Engineer: The target is a DUF6883 domain-containing protein from Entotheonella: MKLPEGEKAMIPEGKLRNYCLNESHPRGRNKARVFRRALGVTADNPQLLERLIRQSAVEGDAVVLRQDAYGIYYRVELEVEGLHQRERLRTLWIIRHDEEVPRLISAFIV

The starting nanobody is: EVQLVESGGGLVQAGGSLRLSCVASGIDISDDIAAWYRQPPGNERDWVATIIGDRTKYADSVKGRFTVSRDNAKNTLYLQMNSLEPEDTATYYCWDVNNDIWGQGTLVTVSS

Computed backbone of the complex, before any changes:
């Protein structure tokens, strides 16, 4: 299926630069290093990753993972062309119960 | 390799307490969105509690009896379960939302 309202997807301020592409982040640093090695994307040049994340929100294959008091969680996967090989981009989203648009939780290459 | 391992389950009498642990390896789970779920015998997996940063939310059935917390130094998520009842009998799972991974579960049996 497709992510509901994916064309209106929201990427929280700082999510890319301070988490997904931050090679010094305690939780995300290994994922950020993979983005650099696989796609050539870093915190200095996040534009390709932002485009791919928005493409995943519209075109990627989505599944419902869980729901709780906060909202409904989705996993989306999209095949993308990397520097050396094709890669699989995984993005994770929440649609909060009181909202209609997906919010990005995380993104990484699998 | 990224994985979560739950522990601390066992047999306990009604009214008792247990502390479950969920230890992460391959990632740092501090400040992430994490949750506890449980699966009673013969039933579907039910939500128990979610922690986001320092904020917590609980299912109504456990509110006031269970407390979720984490220890960043040990890369561990905890579930303190007090005033246990037989209906709390289930396999308890932790879920790391940021990586979409589950642990193998730990069985809690509450006897009367």
């Amino acid at each position: 299926m497709k992510l509901p309202e994916g064309e209106k997807a929201m990427i929280p301020e700082g999510k890319l630069r301070n988490y997904c592409l931050n090679e010094s982040h305690p939780r995300g640093r290994n994922k950020a290093r993979v983005f650099r090695r696989a796609l050539g994307v870093t915190a200095d040049n996040p534009q390709l990753l932002e485009r791919l994340i928005r493409q995943s929100a519209v075109e990627g294959d989505a599944v419902v993972l869980r729901q709780d008091a906060y909202g409904i969680y989705y996993r989306v996967e999209l095949e993308v062309e990397g520097l050396h090989q094709r890669e699989r981009l995984r993005t994770l989203w929440i649609i909060r119960h009181d909202e209609e648009v997906p919010r990005l939780i995380s993104a990484f290459i699998v | 390799e990224v994985q979560l391992v739950e522990s601390g389950g066992g047999l306990v009498q009604a009214g008792g307490s247990l502390r479950l642990s969920c230890v992460a390896s391959g990632i740092d789970i501090s400040d992430d969105i994490a949750a506890w779920y449980r699966q009673p015998p013969g039933n579907e997996r039910d939500w128990v509690a979610t922690i986001i940063g320092d904020r917590t939310k609980y299912a109504d059935s456990v509110k006031g009896r269970f407390t979720v917390s984490r220890d960043n130094a040990k890369n561990t998520l905890y579930l303190q379960m007090n005033s246990l009842e037989p209906e709390d009998t289930a396999t308890y799972y932790c879920w790391d939302v940021n990586n979409d991974i589950w642990g193998q579960g730990t069985l809690v049996t509450v006897s009367s």

Where is the site?

Analyst: It spans target strands bearing Leu65, Tyr73, Arg75, Arg90, Arg96 and Ile105, loops bearing Arg27 and Tyr70, and helical Tyr19 and Lys31. Numbering is sequential along each chain, not an antibody scheme. Every structure and binding effect here is computed, not measured.

Engineer: What does Asn98 to Ala do in the nanobody's CDR3?

Analyst: The starting design has no reliable pose, so Asn98 has no assignable partners. The edit is predicted to be neutral. The mutant's placement is just as uncertain, and the baseline stays.

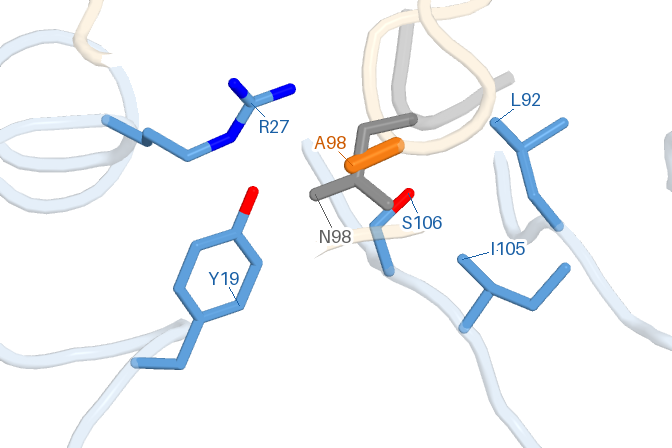
Asn98 to Ala near target Tyr19 and Ile105, with the old side chain gray, the new orange and target residues blue. These views use one predicted model apiece and draw its polar contacts as dashes; the text follows the consensus of the predictions, so the two can differ.

Engineer: And its neighbor, Asn99 to Asp?

Analyst: Asn99 likewise has no defined contacts. This mutant is a better predicted binder and becomes the baseline. Asp99 forms a salt bridge with target Lys31, so the added charge may help anchor the loop.

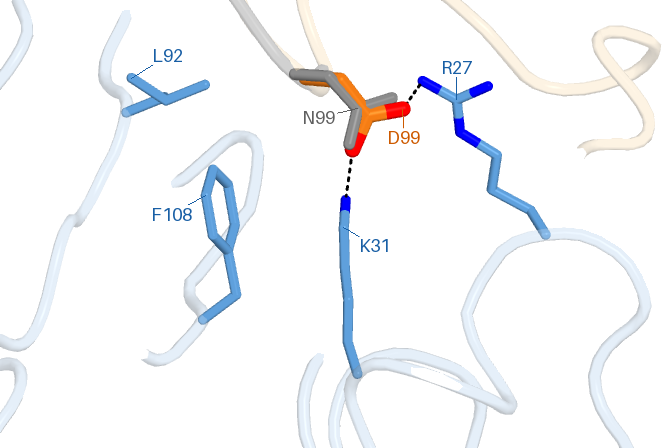
Asn99 to Asp, with target Arg27 and Lys31.

Engineer: What about Thr50 to Ser in CDR2?

Analyst: Thr50 hydrogen-bonds to target Asp68 and rests against target Tyr70. The edit is predicted to destabilize the complex, and the pose becomes uncertain. Serine keeps the hydroxyl, so the missing methyl probably matters.

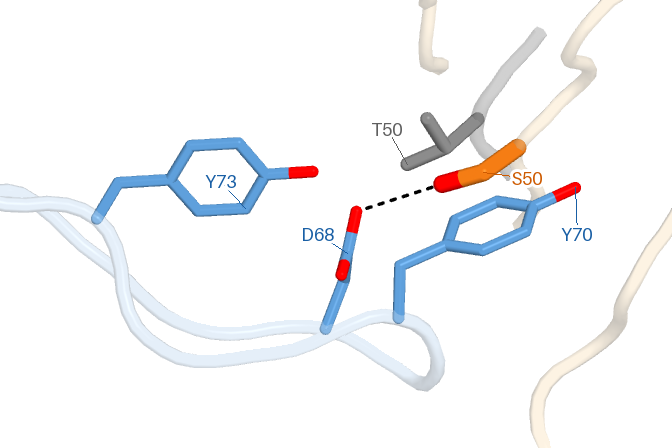
Thr50 to Ser, with target Asp68 and Tyr70.

Engineer: Back in CDR3, Asp100 to Met?

Analyst: Asp100 touches target Leu65 and pairs with target Arg75. Methionine is predicted to be very harmful, leaving no dependable pose. An uncharged chain cannot replace that salt bridge, which likely explains the loss.

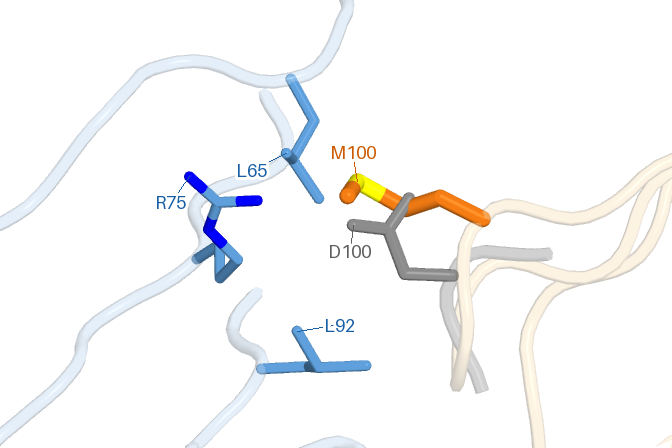
Asp100 to Met, with target Leu65 and Arg75.

Engineer: How does Ile52 to Glu fare?

Analyst: Ile52, in CDR2, lies against target Tyr70. The edit is predicted to boost binding greatly and is carried forward. Glu52 keeps that packing, hydrogen-bonds to Tyr70 and forms a salt bridge with target Arg96, apparently satisfying polar groups that isoleucine cannot. The hydrogen bond to target Asp68 also passes from binder Thr50 to binder Tyr37.

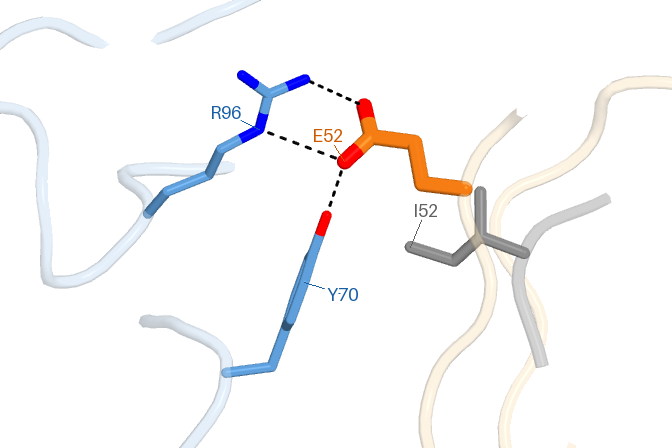
Ile52 to Glu, with target Tyr70 and Arg96.

Engineer: And Asp96 to Tyr?

Analyst: This CDR3 aspartate has no persistent target contact. The mutant is a poorer predicted binder. Tyrosine finds no partner either, and binder Asp100 gains a salt bridge to target Arg66, so the contacts leave the decline unexplained.

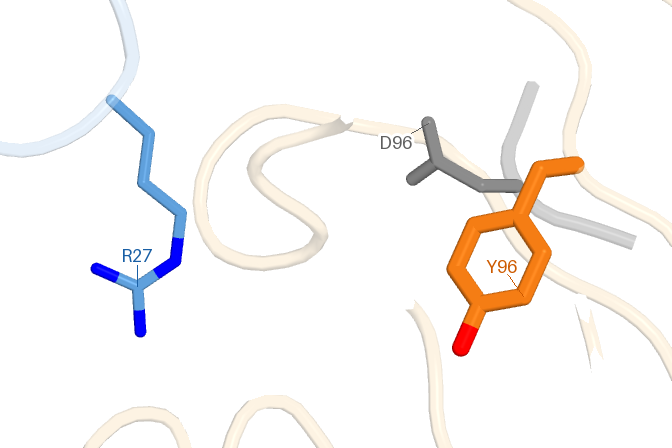
Asp96 to Tyr, with target Arg27.

Engineer: What happens with Glu52 to Asp?

Analyst: Glu52 engages target Tyr70 and Arg96. Shortening it is predicted to stabilize the complex, and Asp52 joins the baseline. The contacts are the same; perhaps a less flexible chain holds the carboxylate in place more easily.

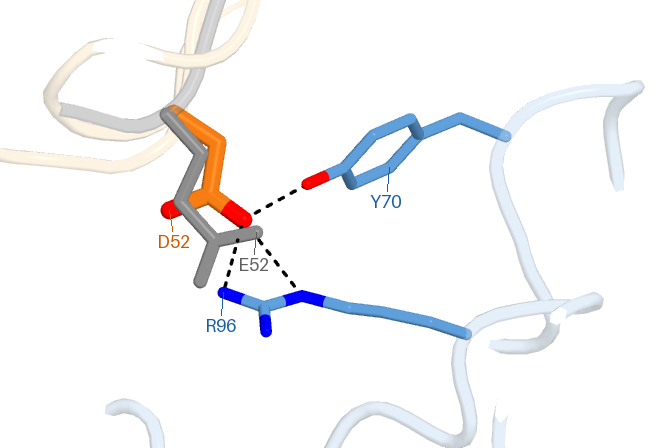
Glu52 to Asp, with target Tyr70 and Arg96.

Engineer: Suppose Ile33 to Val and Trp95 to Glu come together?

Analyst: Ile33 in CDR1 meets target Ile105, while Trp95 in CDR3 lies on target Arg66 and Tyr73. The pair is predicted to diminish binding sharply, and no clear pose remains. Both edits remove nonpolar surface, a plausible cause, but their shares cannot be separated.

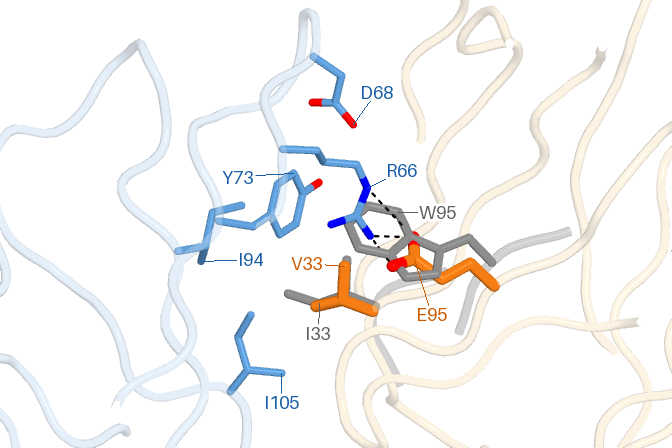
Trp95 to Glu and Ile33 to Val, with target Arg66, Tyr73 and Ile105.

Engineer: And Ala34 to Leu with Asp100 to Glu?

Analyst: Ala34 in CDR1 makes no lasting target contact, and in this baseline Asp100 touches only target Leu65. Together the edits are predicted to be helpful, and both are kept. Leu34 stays off the target, while Glu100 contacts target Leu65 and Leu92 and forms salt bridges with target Arg75 and Arg90. Binder Asn98 also gains a hydrogen bond to the backbone of target Ile105. Glutamate's longer reach may help, though neither edit is isolated.

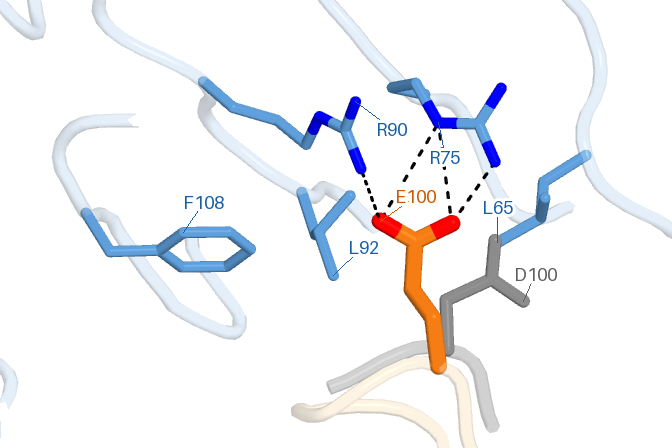
Asp100 to Glu, with target Leu65, Arg75, Arg90 and Leu92.

Engineer: What about Arg55 to Trp in CDR2?

Analyst: Arg55 lies against target Tyr70 and the like-charged Arg96, and forms salt bridges with target Asp98 and Glu99. This mutant is a much poorer predicted binder. Tryptophan retains only the Tyr70 contact. The two salt bridges seem to outweigh any repulsion from Arg96.

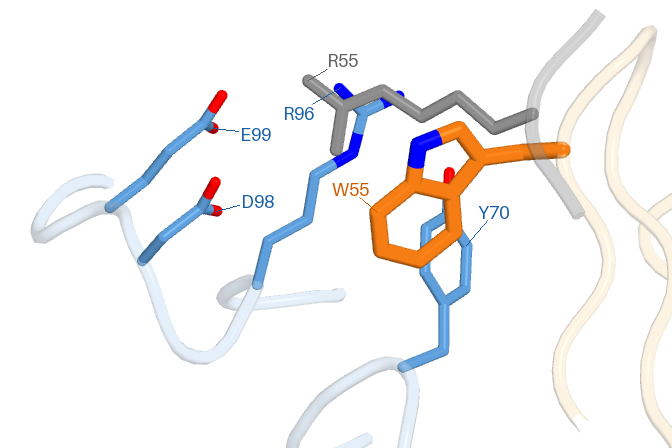
Arg55 to Trp, with target Tyr70, Arg96, Asp98 and Glu99.

Engineer: And Glu100 to Tyr?

Analyst: Glu100 sits against target Leu65 and Leu92, paired with target Arg75 and Arg90. Tyrosine is predicted to be harmful. Only the Leu65 contact survives, suggesting that an aromatic ring is no substitute for negative charge here.

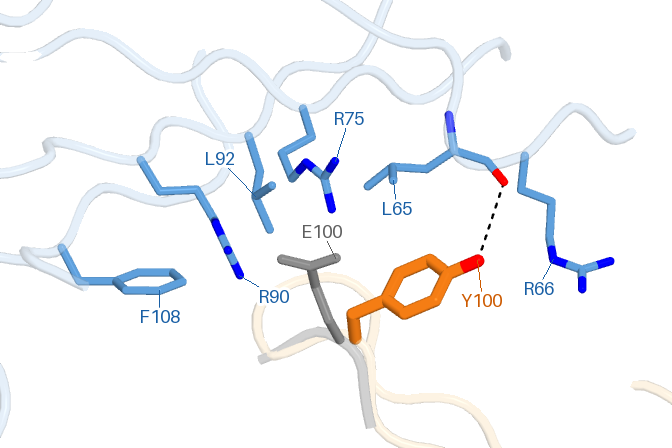
Glu100 to Tyr, with target Leu65, Arg75 and Arg90.

Engineer: How about Thr50 to Val?

Analyst: Thr50 now contacts just target Tyr70. The edit is predicted to diminish binding. Valine keeps that contact, but binder Tyr37 no longer packs against target Asp68. Since serine also falls short, threonine's hydroxyl and methyl may both count.

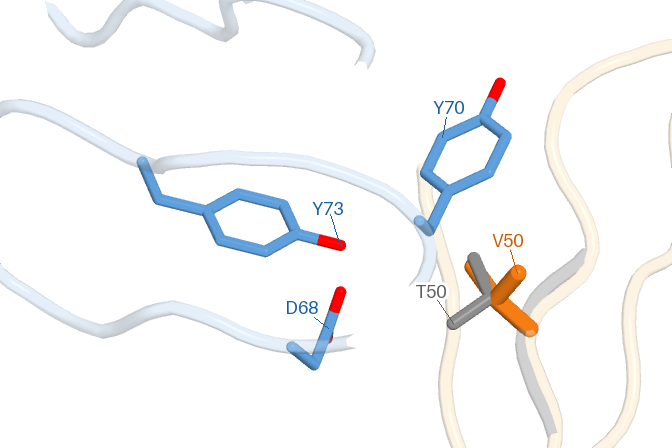
Thr50 to Val, with target Asp68 and Tyr70.

Engineer: What of Ser30 to Pro together with Asp99 to Ser?

Analyst: Ser30 in CDR1 only grazes target His25, and Asp99 pairs with target Lys31. The combination is predicted to destabilize the complex severely. Neither new residue holds a target contact, and in CDR1 the salt bridge from Asp28 to target Arg27 and the hydrogen bond from Asp32 to target Tyr19 disappear. The lost charge, a proline-distorted loop or both could be responsible.

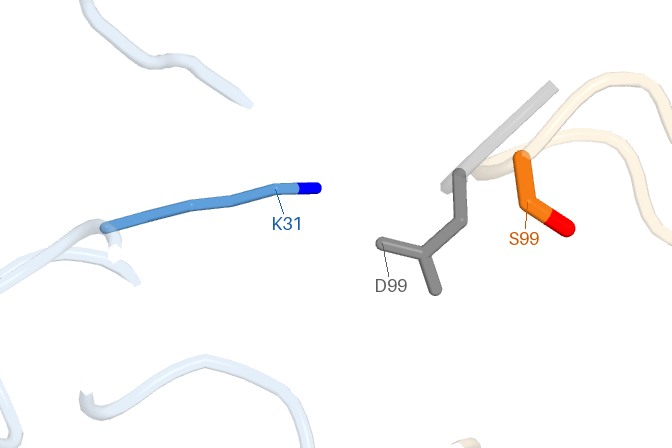
Asp99 to Ser, with target Lys31.

Engineer: And Val97 to Ser in CDR3?

Analyst: Val97 nestles against target Tyr73 and Ile105. Serine is predicted to be highly harmful. It still touches both, but binder Glu100 loses target Arg75, and binder Asp31 and Asp32 lose target Tyr19. A small polar group probably seats the loop poorly on this hydrophobic patch.

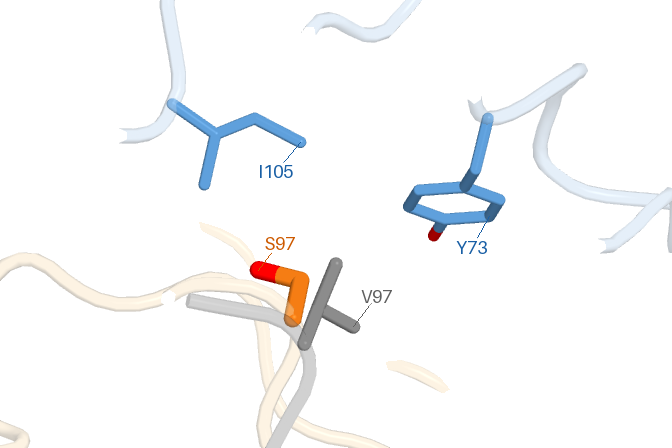
Val97 to Ser, with target Tyr73 and Ile105.

Engineer: What does Asn98 to Phe do?

Analyst: Asn98 packs against target Tyr19 and Ile105, with hydrogen bonds to Tyr19, to the Ile105 backbone and, through its own backbone, to target Ser106. Phenylalanine is predicted to diminish binding greatly. It touches target Tyr19, Arg27 and Ile105 but makes none of those bonds, and binder Asp28 leaves target His25. Lost hydrogen bonds and extra bulk likely both contribute. The neutral alanine result comes from a design without a settled pose, so it says little about this network.

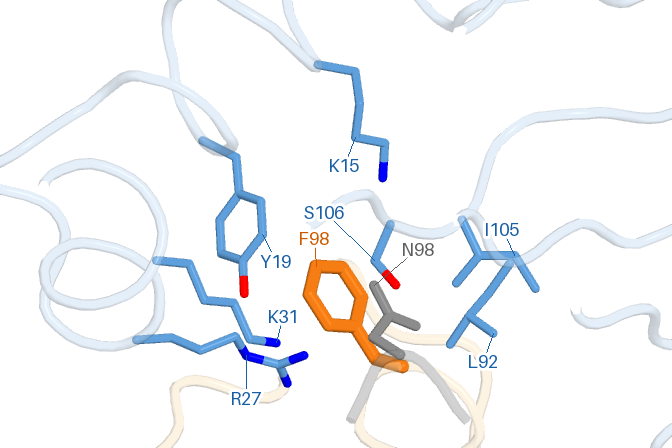
Asn98 to Phe, with target Tyr19, Arg27, Ile105 and Ser106.

Engineer: And Ile27 to Trp in CDR1?

Analyst: Ile27 just brushes target Arg27. The result is a far poorer predicted binder. Tryptophan lies against that arginine, which gains salt bridges with binder Asp32 and Asp96, but binder Asp28 loses its hold on target His25 and its packing on target Arg27. The large ring seems to disrupt a better arrangement.

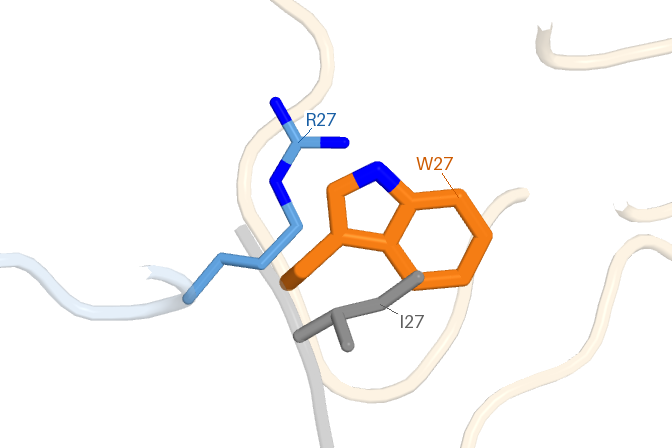
Ile27 to Trp, with target Arg27.

Engineer: What about Glu100 to Arg?

Analyst: Glu100 bridges target Arg75 and Arg90 beside the two leucines. Reversing its charge is predicted to destabilize the complex strongly. Arg100 still touches target Leu65 but brings positive charge close to both arginines, and binder Val97 loses target Ile105. Repulsion is the likely cause.

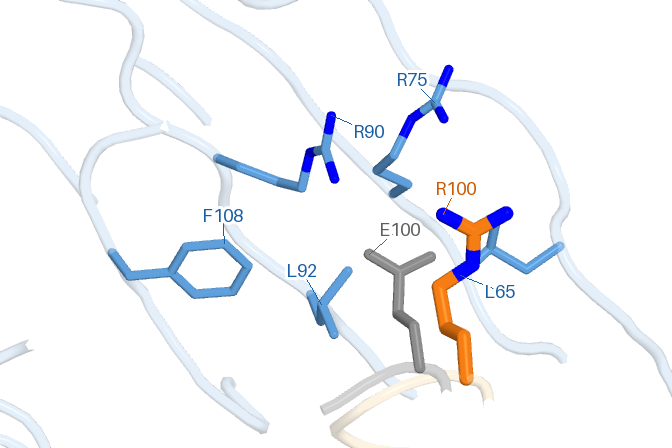
Glu100 to Arg, with target Leu65, Arg75 and Arg90.

Engineer: Which design comes out best overall?

Analyst: The one carrying Ala34 to Leu, Ile52 to Asp, Asn99 to Asp and Asp100 to Glu. It is a far better predicted binder than the start, with a confidently modelled interface. Its sequence is: EVQLVESGGGLVQAGGSLRLSCVASGIDISDDILAWYRQPPGNERDWVATIDGDRTKYADSVKGRFTVSRDNAKNTLYLQMNSLEPEDTATYYCWDVNDEIWGQGTLVTVSS

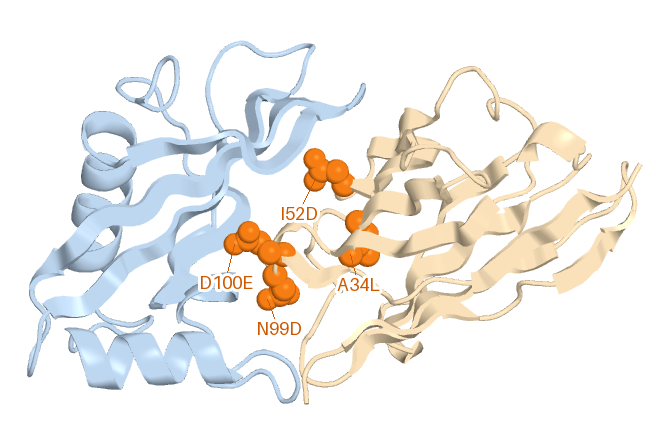
The final complex, with the target pale blue, the binder pale orange and side chains that differ from the start as orange spheres.

Engineer: So what does this target want from a binder?

Analyst: The predictions favor acids facing its basic residues: binder Asp52 at target Arg96 and Tyr70, Asp99 at target Lys31, and Glu100 at target Arg75 and Arg90. Binder Arg55 supplies the opposite charge for target Asp98 and Glu99.

They also favor nonpolar packing from binder Val97 on target Tyr73 and Ile105, probably supported by binder Ile33 and Trp95. Binder position 50 suits threonine beside target Tyr70, and position 98 suits a compact hydrogen-bonding asparagine near target Tyr19. In CDR1, Asp28 holds target His25 and Arg27.

They disfavor uncharged or positive side chains at binder position 100, serine at 97, serine or valine at 50, and bulky aromatics at 27, 55, 96 and 98.